# Reading a nanobody interface on a YlxR domain protein

The surface this nanobody covers on its target, a YlxR domain-containing protein from Prochlorococcus, has three main parts. A short strand offers backbone groups for hydrogen bonding, a helix displays hydrophobic side chains among charged ones, and a loop near the C terminus presents tyrosines, a proline and a glutamate.

Target sequence: MIQQRPVLRICISCRKTYDRKNLLKITKDHKQGIMFHKGMGRSAYICKSNKCYSDSKIKKKLQKALKTFLEPQFIEIFEKEITSYNDYPIEGI

Starting nanobody: QVQLQESGGGLVQAGGSLRLSCAVSGITISHYLYYWYRQAPGKQRELVAIIGTAGVTAYADSAKGRFTISRDNTKNTVYLQMDNLKPEDTAVYYCNANNRYGDYWGQGTQVTVSS

In silico complex, binder last:
């Protein structure tokens, strides 16, 4: 029997709990570095709320959650992925 | 189905240049983030460069100023331009694409930099 349970995670900005599949994930993989949507290691999650993706403190919150410095270019990728990720059609399903 | 095929590796003298290509099929190239990773013998696979869906790039410290990731949507290809190569850059280089729904890897291409 296959059971599906939602995997719940806290949005690093608003601190509310959501189904993980509805969150953007960034990970500091111990061995392979920064990854988006995947990876094993310290991770941070953010919801699709306009308030959350315009959070002026998101850089500080990400670095604290991942326990690592994030170069500005990684932050810029993260910010652009938040604002655009709802625009993509689902493929392979 | 989905394929990522790396090419452009080879043997090059230190100080030289190579351009790696990652041919993408089976997905819409602009809907994914792309990564180059490398793995040297006896070492862990490590990030080299990222290009996001909006085209913003980021690099590992070892690659900054020497390597450039780019994407050509009309050719369905992601590139890694590698300049001023050093023996420490010797590794198998892997192309990786992902978004929330898919995570795809190429088979890798060998880069060998002689001193």
């Amino acid at each position: 029997m296959i059971q599906q349970r939602p995997v719940l995670r806290i949005c690093i900005s608003c601190r509310k709990t959501y189904d993980r599949k509805n969150l953007l994930k960034i990970t500091k993989d111990h061995k392979q570095g920064i990854m988006f949507h995947k990876g094993m290691g310290r991770s941070a999650y953010i919801c699709k709320s306009n308030k959350c993706y315009s959070d002026s403190k998101i850089k500080k919150k990400l670095q604290k959650a991942l326990k690592t410095f994030l170069e500005p270019q990684f932050i810029e990728i993260f910010e652009k992925e938040i604002t655009s990720y709802n625009d993509y059609p689902i493929e392979g399903i | 189905q989905v394929q990522l095929q790396e090419s452009g590796g080879g043997l090059v003298q230190a100080g030289g240049s190579l351009r790696l290509s990652c041919a993408v099929s089976g997905i819409t190239i602009s809907h994914y983030l792309y990564y180059w990773y490398r793995q040297a013998p006896g070492k862990q696979r490590e990030l080299v460069a990222i290009i996001g869906t909006a085209g913003v790039t980021a690099y590992a410290d070892s690659a900054k100023g020497r390597f450039t990731i780019s994407r050509d949507n009309t050719k369905n290809t992601v590139y890694l331009q590698m300049d001023n190569l050093k023996p420490e850059d010797t590794a198998v280089y892997y192309c990786n694409a992902n978004n929330r729904y898919g995570d795809y890897w190429g088979q890798g291409t060998q880069v060998t930099v002689s001193s």

Residues are numbered sequentially along each chain, with no antibody numbering scheme. All structures here are computer models, and every effect on binding is predicted from them rather than measured. Each round edits the running best nanobody, which at first is the starting design.

## Round 1: I50T

I50T is evaluated for its effect on binding, and the prediction is unfavorable. Binder I50, in CDR2, rests against F74 and I77 of the target helix, whereas threonine only grazes I77. The smaller, more polar side chain probably leaves this hydrophobic patch poorly covered, and the edit is dropped.

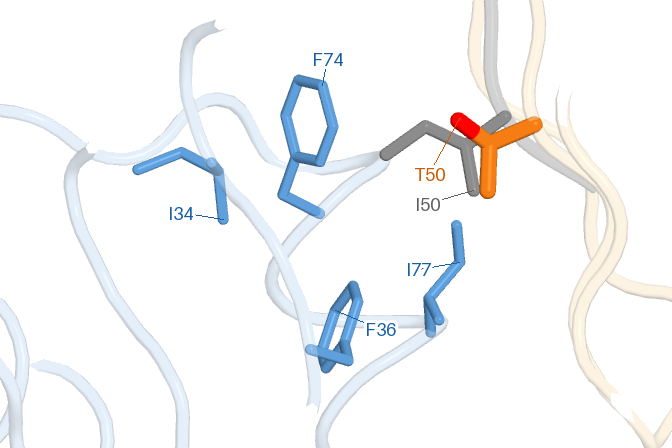
I50T is shown with the old side chain in gray, the new one in orange, and target I34, F36, F74 and I77 in blue. Dashes in these pictures mark polar contacts in a single prediction; the description keeps to bonds found in a majority of the models.

## Round 2: L33R

For L33R, the computed verdict is strongly detrimental. Binder L33, in CDR1, lies against target F36 and E81, bridging strand and helix. Arginine might seem a good partner for the glutamate, but the variant has no reliable bound position. A long, charged side chain may fit badly beside the phenylalanine. Leucine stays.

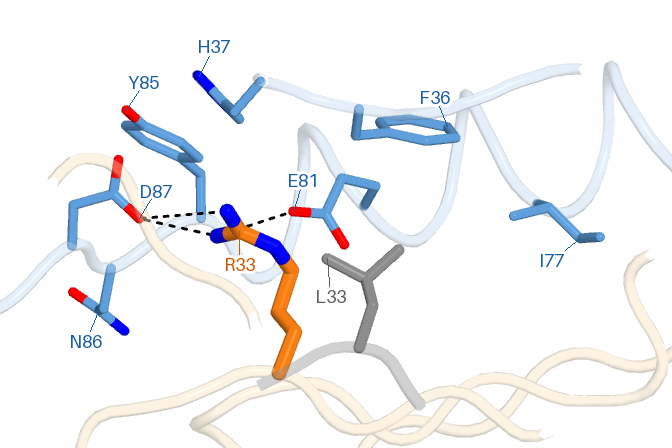
L33R is shown among target residues including F36, I77 and E81.

## Round 3: A58Q

The A58Q variant shows greatly reduced predicted binding. Binder A58, in CDR2, sits against target Q73 and F74. With glutamine the placement of the nanobody becomes uncertain, perhaps because this spot has room only for a small side chain. Alanine is retained.

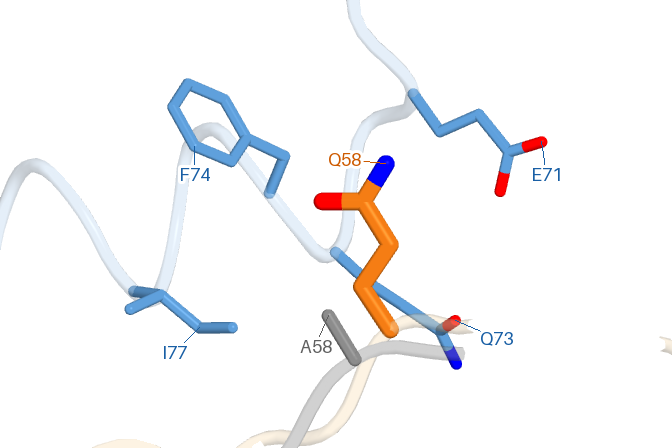
A58Q is shown beside target E71, Q73, F74 and I77.

## Round 4: Y35R and N98Y

The modelled effect of Y35R with N98Y is strongly unfavorable. Binder Y35 in CDR1 and N98 in CDR3 each hydrogen-bond to the backbone of target F36 and lean on target K38. Replacing both leaves no convincing complex. Disrupted bonding to the strand is a plausible cause, though neither edit can be singled out, and both are discarded.

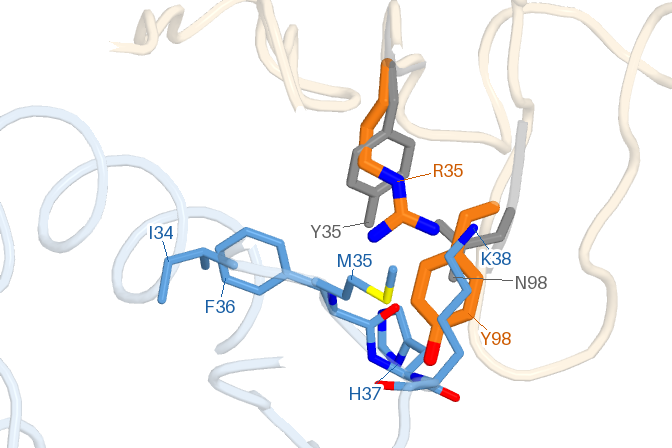
Y35R and N98Y are laid onto the earlier design's pose, near target M35, F36 and K38.

## Round 5: V56I and Y101S

Following V56I and Y101S, the target is expected to be bound about as well as by the running best. In CDR2, isoleucine keeps valine's contacts with target E76 and I77 and also reaches K80. In CDR3, serine touches target I90 as tyrosine does, which suggests the ring is dispensable. The starting design remains the running best.

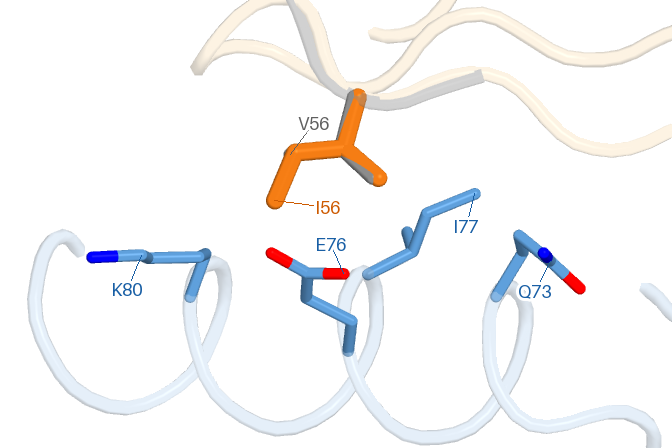
V56I is shown with target Q73, E76, I77 and K80.

## Round 6: H31Y and A54Q

H31Y and A54Q are evaluated together, and the prediction is favorable. Binder H31, in CDR1, lies on target Y88 and P89 and hydrogen-bonds to E91. Tyrosine gives up that bond but packs against all three. In CDR2, glutamine preserves alanine's contact with target K80 and adds a hydrogen bond to target Y88. Either edit could improve the fit to the C-terminal loop, and both enter the running best.

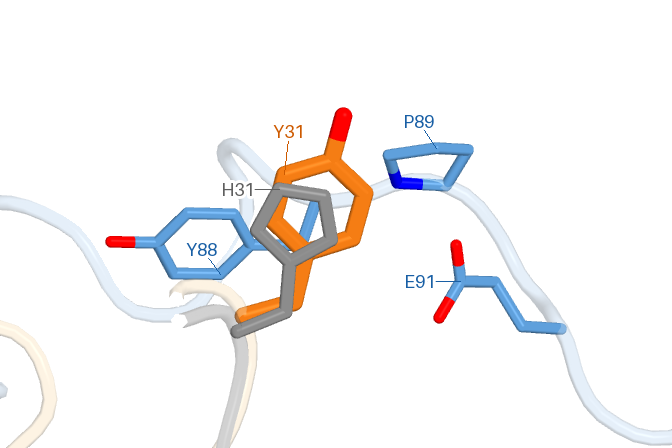
H31Y is shown against target Y88, P89 and E91.

## Round 7: V56I

For V56I alone, the computed verdict is inconsequential. Isoleucine again adds target K80 to the contacts with E76 and I77, so an extra contact need not mean a better design. Valine stays.

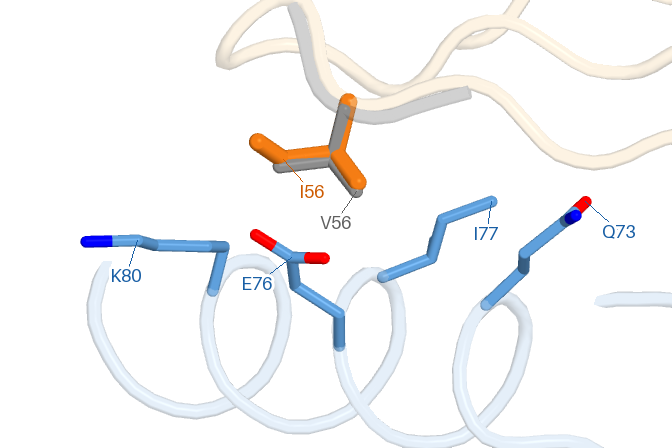
V56I is shown near target Q73, E76, I77 and K80.

## Round 8: Y35F and T53P

The variant with Y35F and T53P shows sharply reduced predicted binding. Phenylalanine lacks the hydroxyl through which binder Y35 bonds to the target F36 backbone. Binder T53, in CDR2, touches target E81 and Y88 and bonds to E81 through both side chain and backbone, while proline has neither a hydroxyl nor a backbone NH. Either loss could explain why no dependable binding arrangement emerges. The pair is dropped.

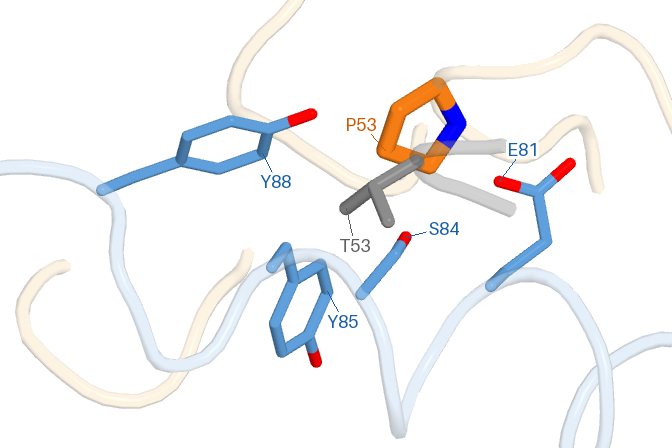
T53P is shown with target E81, S84, Y85 and Y88.

## Round 9: Y35F and Y101P

The modelled effect of Y35F with Y101P is strongly unfavorable. The hydroxyl that bonds to target F36 is again removed, and proline, replacing the tyrosine next to target I90, may distort CDR3. The nanobody cannot be placed with confidence, and neither edit is kept. Suspicion falls on Y35F, shared with the previous round, but it has not been tested alone.

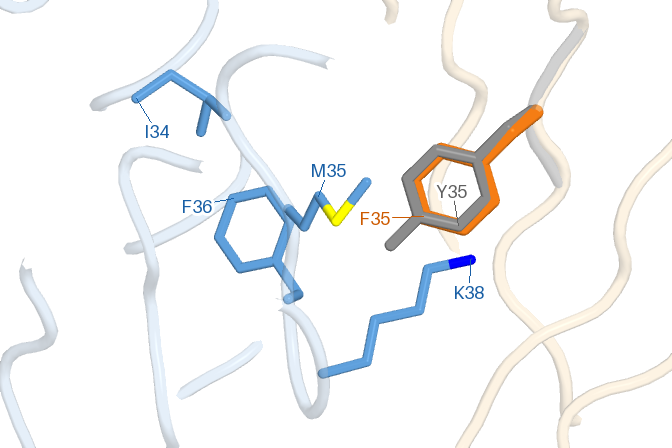
Y35F is laid onto the earlier design's pose, beside target I34, M35, F36 and K38.

## Round 10: G52N and V56K

Following G52N and V56K, the target is expected to be bound far worse than by the running best. In CDR2, G52 just brushes target E81, and V56 rests on target E76 and I77. The variant gives no trustworthy complex to inspect. Asparagine may crowd a space suited to glycine, or lysine may sit poorly against the target isoleucine. Both are set aside.

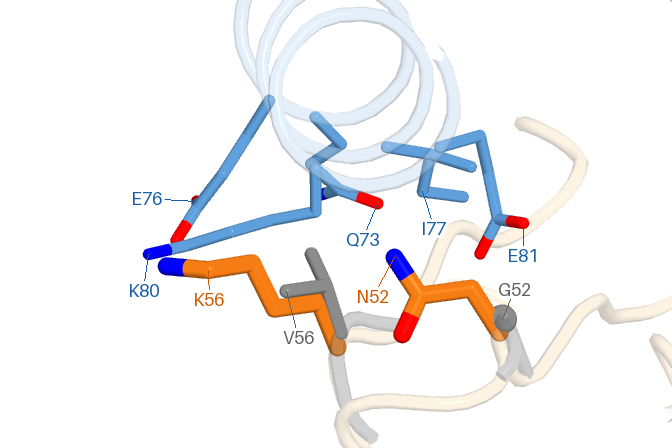
V56K and G52N are laid onto the earlier design's pose, near target E76, I77, K80 and E81.

## Round 11: S30R and Y101L

S30R and Y101L are evaluated together, and the prediction is unfavorable. Binder S30, in CDR1, lightly touches target Y88, and binder Y101 contacts target I90. Neither replacement holds a consistent contact, and binder Y32 loses a hydrogen bond to target E91. The hold on the loop appears to loosen, and the running best stands.

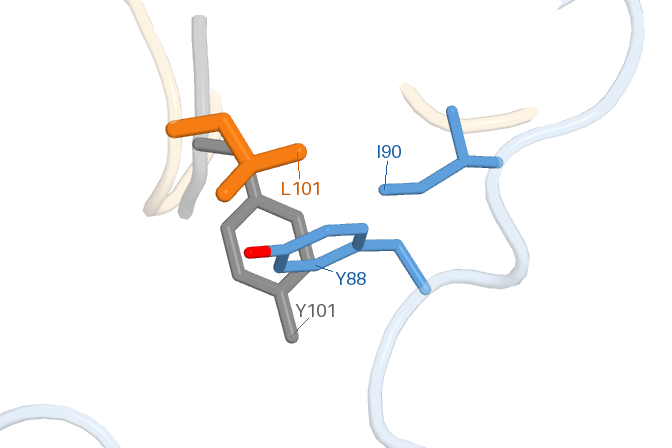
Y101L is shown with target Y88 and I90.

## Round 12: V56A and Y101N

For V56A with Y101N, the computed verdict is beneficial. Alanine still meets target E76 and I77, so that contact seems to need little bulk. Asparagine exchanges packing against target I90 for a hydrogen bond to the target Y88 backbone. A small amide may suit this loop, but the two contributions cannot be separated. Both edits are carried forward.

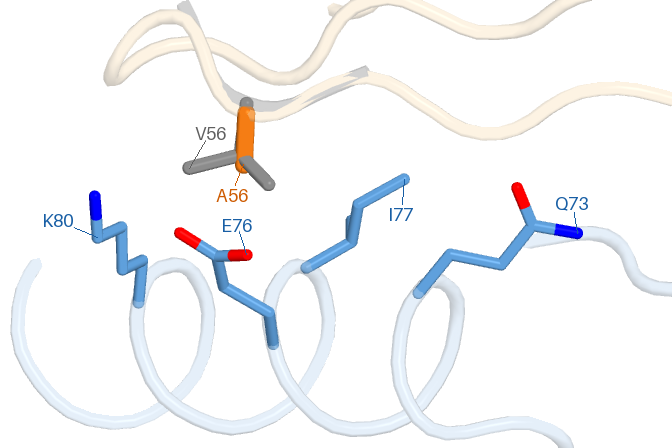
V56A is shown beside target Q73, E76, I77 and K80.

## Round 13: Y31H and Y32K

The variant with Y31H and Y32K shows much weaker predicted binding. Of binder Y31's contacts with target Y88, P89 and E91, histidine keeps only P89. Lysine loses binder Y32's hydrogen bond to target E91 and finds no lasting partner, and binder T28 also loses its bonds to that glutamate. An opposite charge apparently cannot stand in for well-placed hydrogen bonds here. Both tyrosines stay.

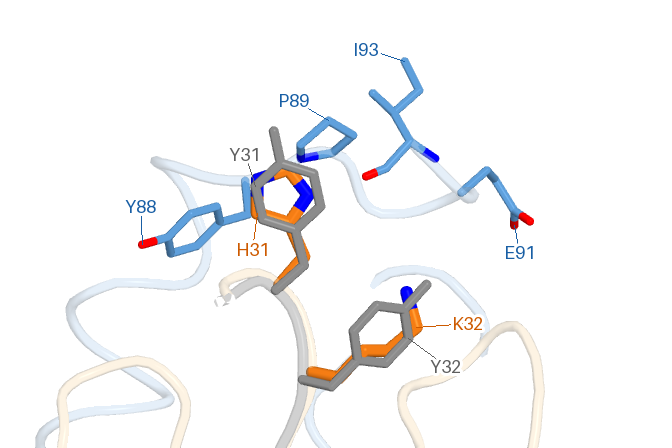
Y31H and Y32K are shown with target Y88, P89, E91 and I93.

## Round 14: Y104W

The modelled effect of Y104W on binding is favorable. Binder Y104, in CDR3, hydrogen-bonds to the backbone of target E91, while tryptophan instead lies against target G92. Glycine leaves its backbone exposed, which may make a good seat for a broad, flat ring. Binder Y35 also gains contact with target M35. The edit joins the running best.

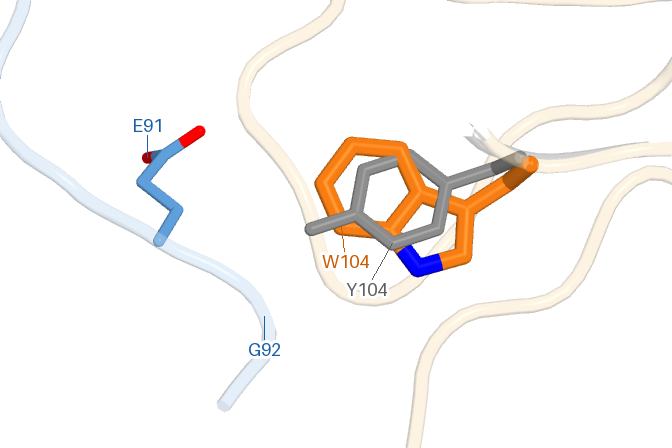
Y104W is shown next to target E91 and G92.

## Round 15: Y31R

Following Y31R, the target is expected to be bound worse than by the running best. Arginine only skims target P89 and E91 and no longer reaches Y88, suggesting that ring packing matters more than charge. Binder Q54 gains contact with target S84, but binder T53 lets go of target Y88, and binder L47 loses its backbone bond to target Q32. Tyrosine is retained.

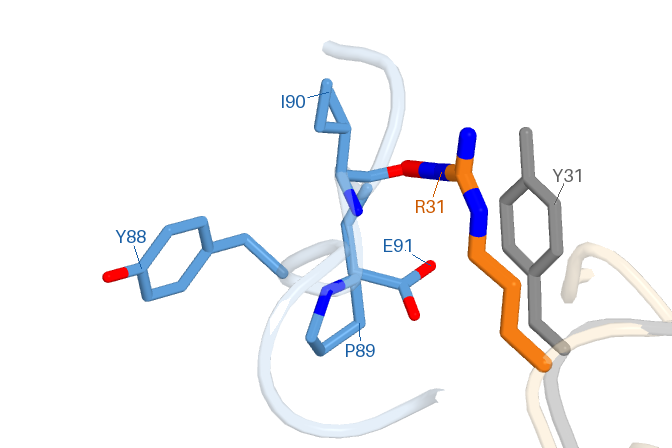
Y31R is shown with target Y88, P89, I90 and E91.

## Round 16: I27Y and Y31W

I27Y and Y31W are evaluated together, and the prediction is unfavorable. In CDR1, I27 is barely within reach of target E91 and G92, and tyrosine there settles against E91. Tryptophan keeps target Y88 and P89 but loses E91. Binder Q54 gains target S84, while binder T28 loses its bonds to target E91 and binder R100 loses contact with target N86. The added bulk may displace the glutamate, and neither edit is kept.

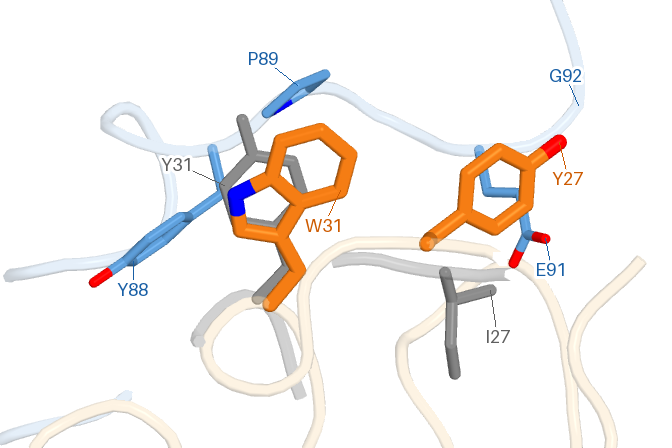
Y31W and I27Y are shown with target Y88, P89, E91 and G92.

## The resulting design

The best design overall comes from round 14 and carries H31Y, A54Q, V56A, Y101N and Y104W. It is predicted to bind far better than the start, and its interface is modelled with confidence. In this model binder N101 rests against target I90, so its earlier hydrogen bond may not be a fixed feature.

Final nanobody: QVQLQESGGGLVQAGGSLRLSCAVSGITISYYLYYWYRQAPGKQRELVAIIGTQGATAYADSAKGRFTISRDNTKNTVYLQMDNLKPEDTAVYYCNANNRNGDWWGQGTQVTVSS

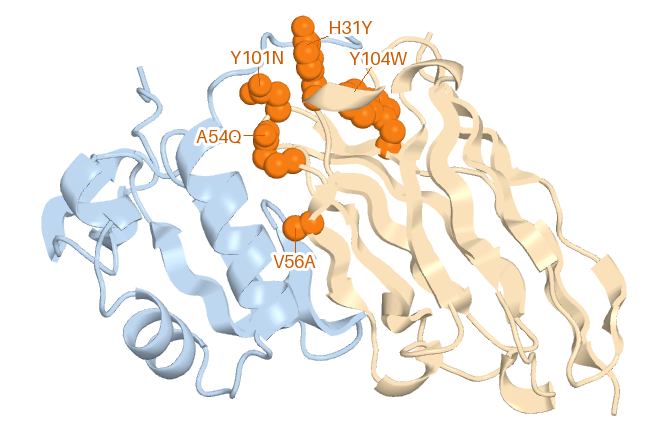
The whole final complex is shown with the target in pale blue, the binder in pale orange, and side chains that differ from the start as orange spheres.

## What this target wants from a binder

Along the target helix, the predictions favor hydrophobic side chains at binder positions 33 and 50, a small one at 58, and threonine at 53 to bond with target E81. Alanine suffices at binder position 56. At the strand, the favored designs retain binder Y35 and N98 for bonding to the target F36 backbone, with binder N96 and D103 engaging target K38.

At the C-terminal loop, the predictions favor tyrosine at binder position 31, tryptophan at 104, and hydrogen bonds from binder T28 and Y32 to target E91. Amides at binder positions 54 and 101 also belong to the best design, though each arrives with a partner edit.

The predictions argue against arginine at binder positions 31 and 33, a small polar residue at 50 and extra bulk at 58. Less directly, paired edits warn against proline in the contact loops and against disturbing the hydrogen bonds to target F36, E81 and E91.